# Reading a minibinder's interface with a Sporosarcina replication protein

The target, a replication protein from an unclassified Sporosarcina, or possibly one domain of it: MSILEKEPLQFDRALAAKIGFNESIVLQQLHALLLDSEDMEGQQWVCKSYNAWRVQFPFWSVDTIKRTIKKLEKAGYIHSKRVGQKEKWYSVNYETCTTEAITLLPVYSDEKN

The starting binder, 79 residues long: QIEALKKRLAYIGKEMDRLLRLEKASSSSAEKADLARQRENYQQEKINTYLRLFDAVEQEVAAQGGEEDFGEAALRLIN

Predicted complex (target, then binder):
């Protein structure tokens, strides 16, 4: 029950204008997920299927999620890798974010309770 | 106005992709630099067009009494 239908959607308008509306939401969410992830290969990674992305963004189709992720990869804001035959692993390319003066804010809230 | 801005964003995206493909295919440093400048001009237009889109969403929320959250309105109107 981590997502309530009535929770306000927060997004960074300046980031959205720079990289795209859907792209800003996914990038910010991936950043938040990485804050809670365990270090792997000297870099934080999260594993997500497209269905798991759908749980985070139930208002989008799988095709929308796929296109958004592909745009982020093409622009160099995220990395992905396939480990074995498992689902893809994702990380944020913070070097590119720094170069383009992108500041990602924590979206994780400890005050849920 | 929102739909026109969305169509403009889609057009800008297609043009930026086309320019990137041309840049990658070019063997001329001068041509690559020109294509990169054209892409940067489109990037600036994209930023401005998004800011106008967000203003239009704000106006729509205000016209409906300001009760809908801006983020939820953006999801509904932009997608």

The site centers on a nonpolar patch formed by target Phe11, Ala16, Ala17 and Phe21, bordered by Arg13, Lys18, Asn22 and Trp60. Binder helices 2 and 3 lie across it. All structures and outcomes here come from computer prediction, with nothing measured.

Each mutant is built from the incumbent, the best design so far, and compared with it. Swaps always refer to the binder.

## The nonpolar patch and its borders

True or false: swapping Phe54 to Met and Phe70 to Leu is predicted to outperform the incumbent in binding.

Result: False, it is predicted to underperform badly, with no reliable bound structure. In the incumbent, both rings rest against target Phe11 and Arg13, and Phe54 also covers target Ala16 and Phe21. The replacements stay nonpolar but may fill this space less well.

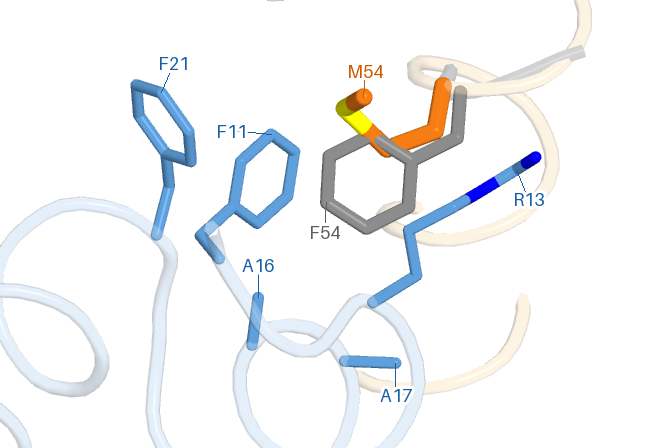
Phe54 to Met, overlaid on the incumbent's pose near target Phe11, Arg13 and Phe21, with the old side chain gray, the new one orange and target residues blue. The close-ups each come from a single predicted structure, whose polar contacts are dashed; only those that persist from model to model count as bonds in the text.

With Asp55 to Gln and Glu72 to Asp, would the binder lose grip in the model?

Result: Yes, its predicted grip loosens sharply, and no clear pose emerges. Asp55 has no lasting target contact and Glu72 only grazes target Leu9, so the contacts leave this loss unexplained.

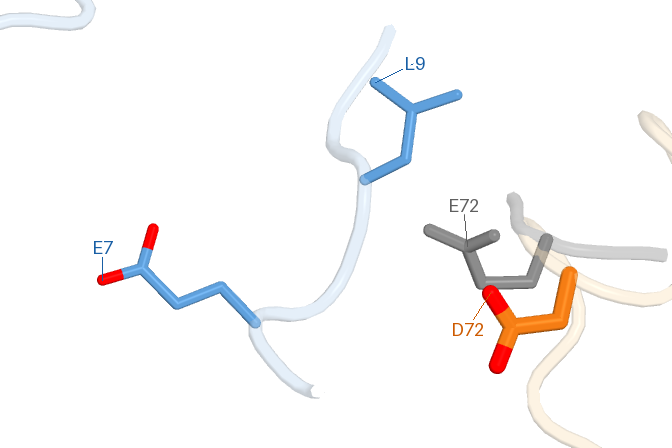
Glu72 to Asp, overlaid on the incumbent's pose near target Glu7 and Leu9.

How do Glu58 to Gln and Asn79 to Trp rate for predicted binding?

Result: Very harmful, most likely, with placement left uncertain. Glu58 forms a salt bridge with target Arg13, which neutral Gln cannot keep. Asn79 hydrogen-bonds to target Asn22 and Trp60, a role a bulky ring may fill poorly. Either loss could matter.

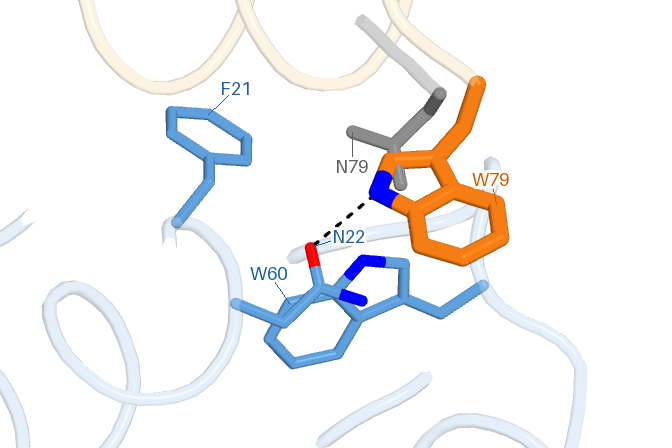
Asn79 to Trp beside target Phe21, Asn22 and Trp60.

True or false: Ile47 to Thr with Ile78 to Val should outperform the incumbent in the binding prediction.

Result: False, it is expected to underperform. Ile47 lies against target Ala17 and Lys18, whereas Thr keeps only Ala17, adding a hydrogen bond to its backbone. Val78 still meets target Phe21. Binder Lys46 and Tyr50 lose their hydrogen bonds to the target backbone, suggesting that the smaller side chains unsettle the fit nearby.

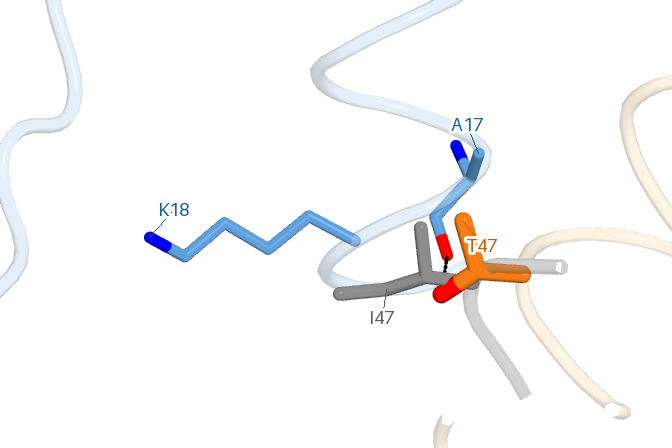
Ile47 to Thr beside target Ala17 and Lys18.

Would Glu58 to Trp and Ala74 to Trp cost the binder its predicted grip?

Result: Yes, the modelled grip weakens greatly, leaving no trustworthy pose. Trp58 gives up the charge that pairs with target Arg13. Binder Ala74 fits its lone methyl against target Phe11 and Phe21, where a double ring may have no room.

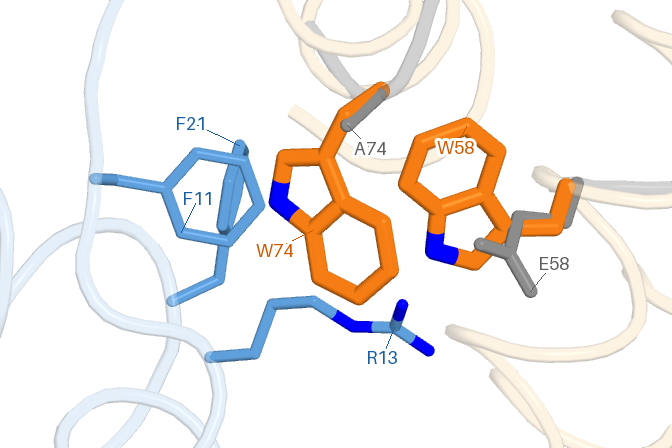
Glu58 to Trp and Ala74 to Trp, overlaid on the incumbent's pose near target Phe11, Arg13 and Phe21.

## The faces of helices 2 and 3

Rate the expected effect on binding of Tyr50 to Phe, Glu58 to Lys, Asp69 to Lys and Phe70 to Tyr.

Result: Strongly harmful, most likely, and the complex is unresolved. Phe50 lacks the hydroxyl with which Tyr bonds to the backbone of target Phe21, and Lys58 may repel target Arg13. The other swaps alter contacts with target Pro8, Phe11 and Arg13, so no single cause stands out.

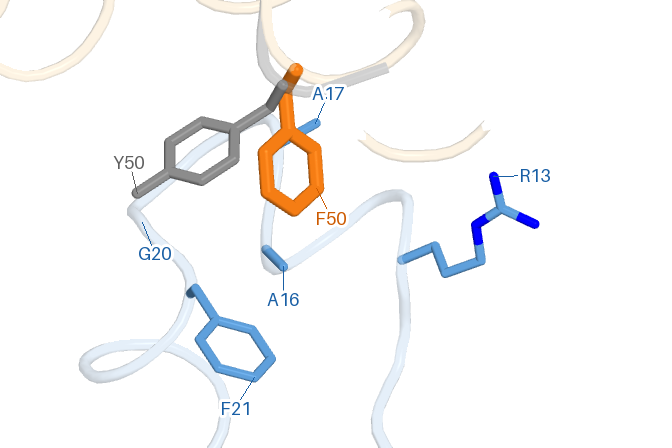
Tyr50 to Phe, overlaid on the incumbent's pose near target Ala17, Gly20 and Phe21.

True or false: a mutant with Tyr50 to Phe and Asp55 to Lys beats the incumbent in predicted binding.

Result: False, it is computed to fall far behind, without a dependable pose. Phe50 again keeps the ring but forfeits the hydrogen bond. Asp55 makes no stable contact, though a positive charge there may sit badly near target Arg13.

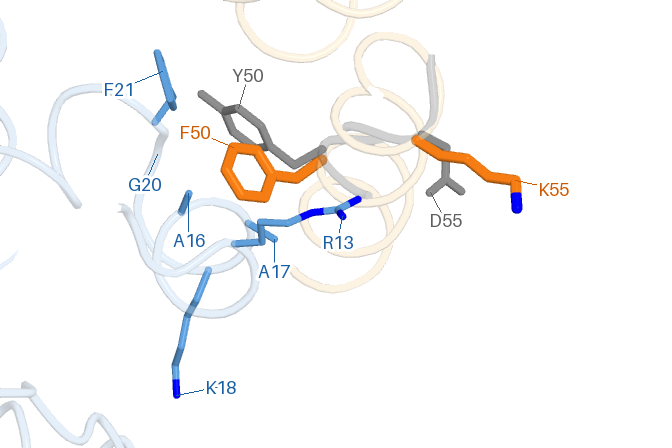
Tyr50 to Phe and Asp55 to Lys, overlaid on the incumbent's pose near target Arg13, Ala17 and Phe21.

If Ile47 to Phe and Ala74 to Ile were made, would the modelled grip slip?

Result: Yes, it is predicted to slip a long way, with no settled binding position. Ile47 already meets target Ala17 and Lys18, and Ala74 meets target Phe11 and Phe21. Enlarging both may hold the helices off the surface.

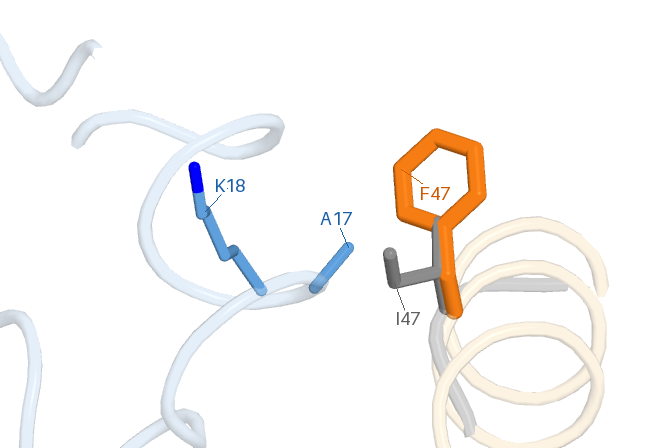
Ile47 to Phe, overlaid on the incumbent's pose near target Ala17 and Lys18.

For predicted binding, how do Ile47 to Leu, Phe70 to Trp, Gly71 to Val and Ala74 to Leu rate?

Result: Severely harmful, most likely, and no convincing complex forms. Leu47 changes the branching against target Ala17. The other three add bulk along helix 3 near target Phe11, which Phe70 and Ala74 already cover and Gly71 skims. Crowding is plausible, though its source is unclear.

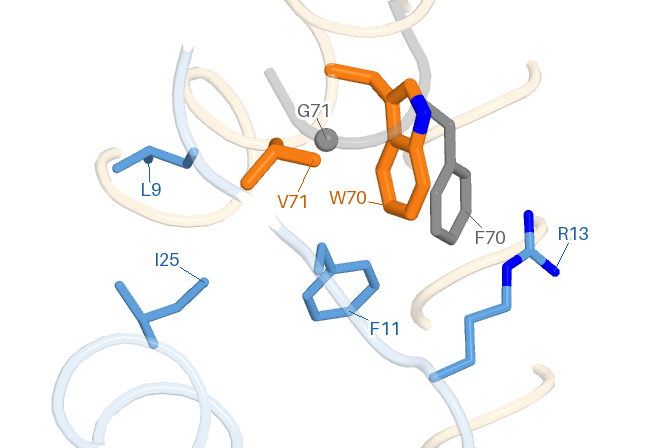
Phe70 to Trp and Gly71 to Val beside target Leu9, Phe11 and Arg13.

## Helix 1 and the charged rim

True or false: Leu20 to Asn with Arg21 to Asp is predicted to bind better than the incumbent.

Result: True, it outperforms in the prediction and becomes the incumbent. Neither old residue holds a target contact. Asn20 just reaches target Lys74, while Asp21 has no steady partner in this structure. The contacts explain little, but trading positive charge for negative near a lysine may help.

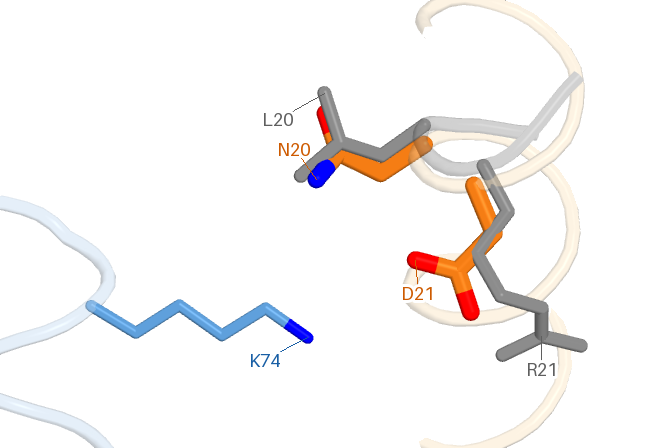
Leu20 to Asn and Arg21 to Asp near target Lys74.

Would Lys46 to Gln, Glu58 to Tyr, Phe70 to Glu and Asn79 to Thr loosen the predicted grip?

Result: Yes, the expected grip is far looser, and the pose is in doubt. Tyr58 removes the salt bridge to target Arg13, and Glu70 brings charge beside nonpolar target Phe11. Thr79 may fall short of target Asn22, the partner of Asn79. Lys46 only brushes target Ala17 through Gly20 in this incumbent.

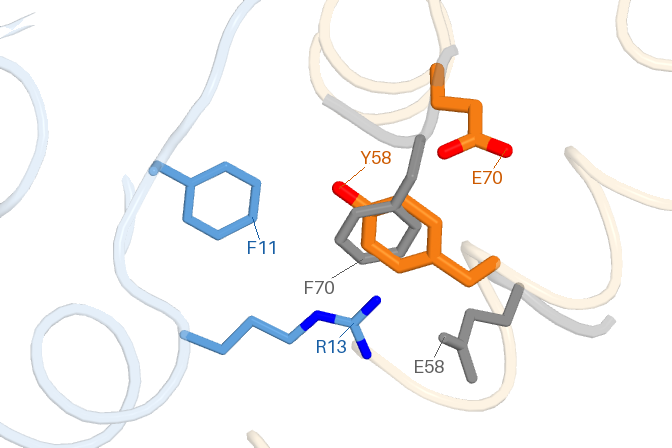
Glu58 to Tyr and Phe70 to Glu, overlaid on the incumbent's pose near target Phe11 and Arg13.

Rate Asn20 to Asp, Ile47 to Thr, Tyr50 to Arg and Ala74 to Pro as changes to modelled binding.

Result: Very harmful, most likely, with no credible placement. Asp20 alters only a glancing contact, but Thr47 and Arg50 put polar groups where Ile and Tyr cover target Ala17. Proline lacks a backbone NH and may distort helix 3 where it faces target Phe11 and Phe21.

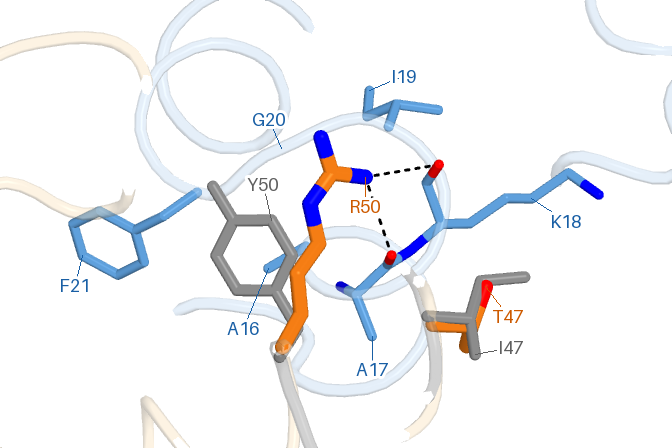
Tyr50 to Arg and Ile47 to Thr beside target Ala17, Lys18 and Phe21.

True or false: Asn20 to Ser with Glu58 to Trp would top the incumbent's computed binding.

Result: False, it is predicted to do much worse, and its position is undetermined. Asn20 has only a faint contact with target Lys74, so losing the salt bridge from Glu58 to target Arg13 is the likelier cause.

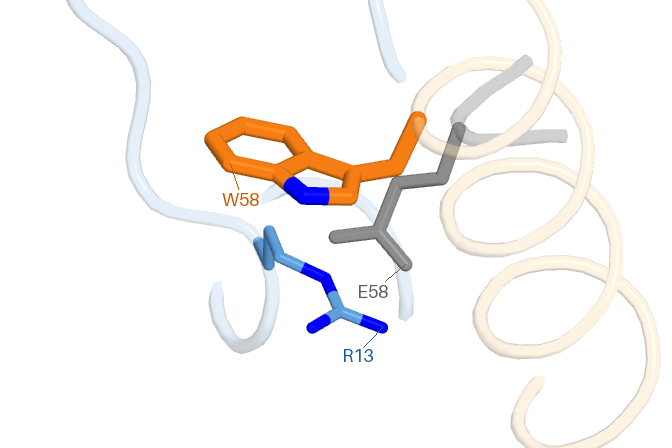
Glu58 to Trp beside target Arg13.

With Gly13 to Asp and Asp69 to Asn, does the model show the binder losing grip?

Result: No, its predicted grip tightens, and both swaps join the incumbent. Gly13 has no steady contact, whereas Asp13 forms a salt bridge with target Lys71. Asn69 rests on target Pro8 just as Asp did. The new charge pair is the more visible explanation, although neither swap is tested alone.

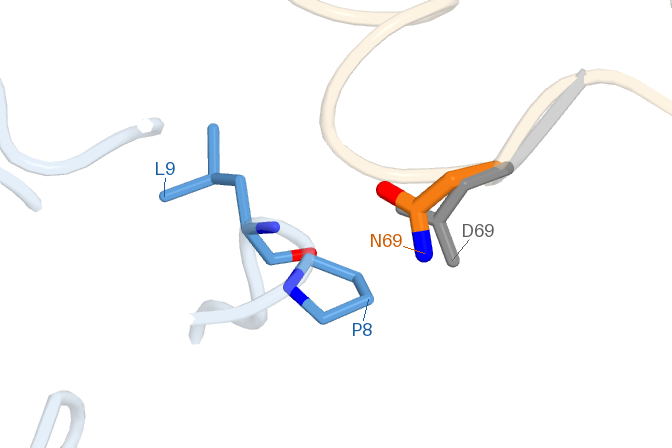
Asp69 to Asn beside target Pro8 and Leu9.

## Packing and polar contacts across the helices

What is the predicted verdict on Asn20 to Met, Tyr50 to Asn, Glu58 to Asp and Gly71 to Leu?

Result: Beneficial, most likely, and all four carry forward. Leu71 lies against target Leu9, Phe11 and Phe21, apparently filling space that glycine left open. Asn50 gives up the ring's contacts with target Gly20 and Phe21, but still touches target Ala17 and now hydrogen-bonds to its backbone. Asp58 keeps the salt bridge to target Arg13, and Met20 grazes target Lys74.

Binder Leu51 and Phe54 also gain contact with target Ala17. Binder Asp17 trades its salt bridge with target Lys74 for simple packing, while Asn69 leaves target Pro8 and Ala74 leaves target Phe11. The credit belongs to the set as a whole.

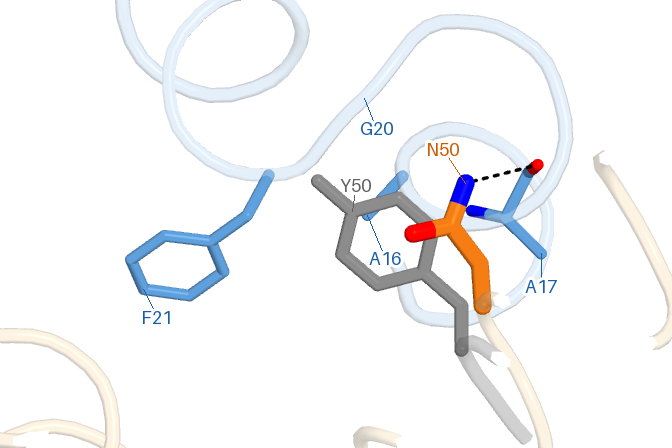
Tyr50 to Asn beside target Ala16, Ala17, Gly20 and Phe21.

True or false: Lys32 to Arg with Phe70 to Ile is expected to outperform the incumbent in binding.

Result: True, it comes out ahead in the model and takes over as incumbent. Position 32 has no stable contact either way. Ile70 only skims target Phe11, which the ring had covered, but Asn69 now lies against target Leu9 and bonds to its backbone, and Leu71 reaches target Leu4. Binder Asp55 loses a salt bridge to target Arg13. With Leu71 present, a smaller neighbor may let this region settle better.

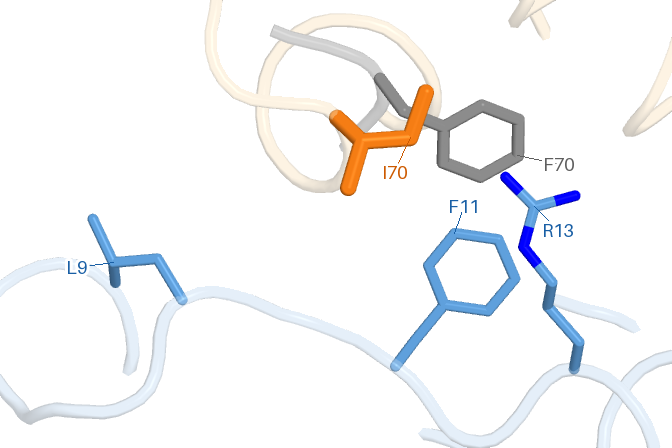
Phe70 to Ile beside target Leu9, Phe11 and Arg13.

Would Asp21 to Tyr and Ile47 to His weaken the computed grip?

Result: Yes, the predicted grip loosens. In this incumbent, Asp21 forms a salt bridge with target Lys74, and Tyr replaces it with no lasting contact. His47 still meets target Ala17, with a more polar surface. Ile70 gains packing with target Phe11, but Phe54 leaves target Arg13 and Asn69 releases target Leu9. The lost charge pair probably contributes.

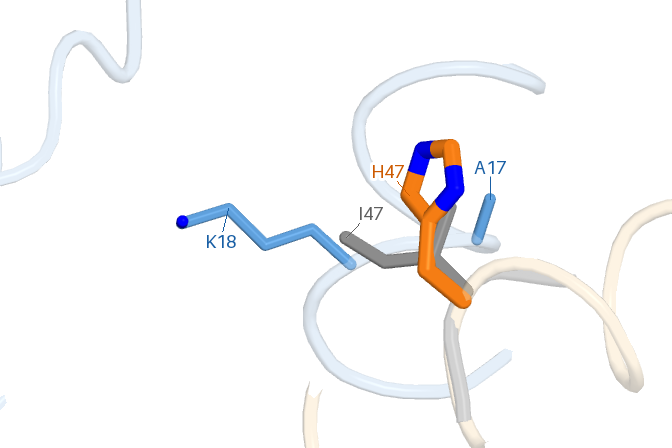
Ile47 to His beside target Ala17 and Lys18.

Rate Asp17 to Tyr and Lys46 to Trp by their expected effect on binding.

Result: Strongly harmful, most likely, leaving no reliable complex. Asp17 lies against target Lys74, while Lys46 touches target Ile19 and hydrogen-bonds to its backbone. Large rings may fit these polar edge positions poorly.

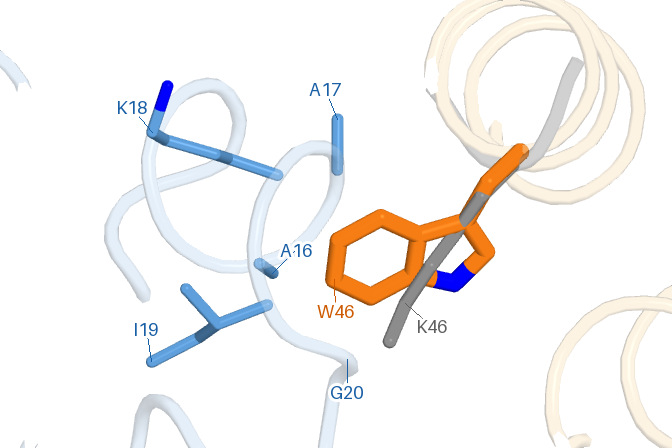
Lys46 to Trp, overlaid on the incumbent's pose near target Lys18, Ile19 and Gly20.

True or false: Asp58 to Glu with Leu75 to Met would surpass the incumbent in predicted binding.

Result: False, it is computed to underperform. Glu58 keeps the salt bridge to target Arg13, and Asp55 gains one. Met75 retains target Phe21 and Trp60 but trades Phe59 for Phe57. Leu71 loses target Leu4 and Ala74 loses target Phe11, so helix 3 may sit less snugly with flexible Met than with branched Leu.

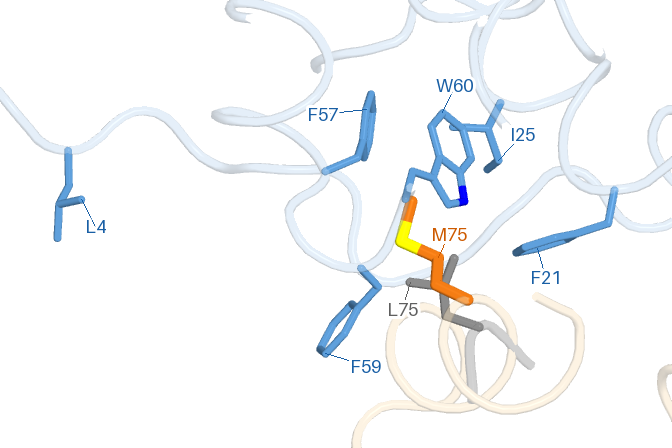
Leu75 to Met beside target Phe21, Phe57, Phe59 and Trp60.

## The whole interface

The best design is the mutant that introduces Arg32 and Ile70, with a confidently modelled interface and far better predicted binding than the start: QIEALKKRLAYIDKEMDRLMDLEKASSSSAERADLARQRENYQQEKINTNLRLFDAVDQEVAAQGGEENILEAALRLIN

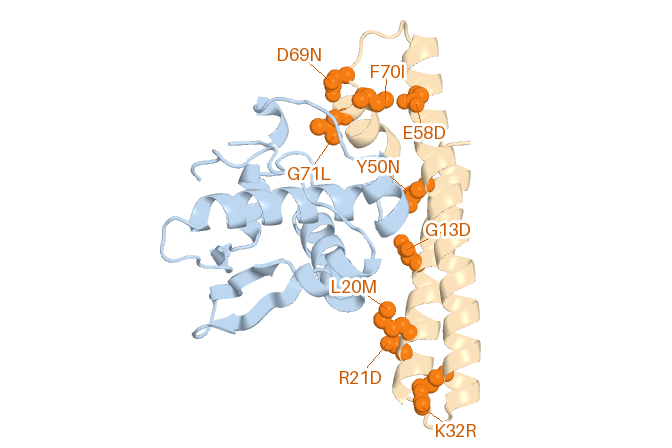
The final complex, with the target pale blue, the binder pale orange and side chains that differ from the start as orange spheres.

The predictions favor a closely fitted nonpolar core. Binder Phe54, Leu71, Ala74, Leu75 and Ile78 surround target Phe21, with Leu71 extending to target Leu4 and Leu9, and Leu75 to target Phe59 and Trp60. Ile47 and Leu51 cover target Ala17. Size appears specific to each position: Leu suits 71, alongside Ile at 70, while every mutant that replaces Ala74 or Ile47 fares worse.

Around that core, the predictions favor acids facing the target's positive charges: binder Asp58 for target Arg13, Asp13 for target Lys71, and Asp21 for target Lys74, with Asp17 and Met20 alongside. Binder Gln43, Lys46, Asn50 and Asn69 supply hydrogen bonds to the target backbone, and Asn79 bonds to target Asn22.

Since swaps always come in groups, each preference is an inference. The predictions argue against removing the negative charge at binder position 58, putting bulk or proline at 74, and replacing polar edge residues with large aromatic rings.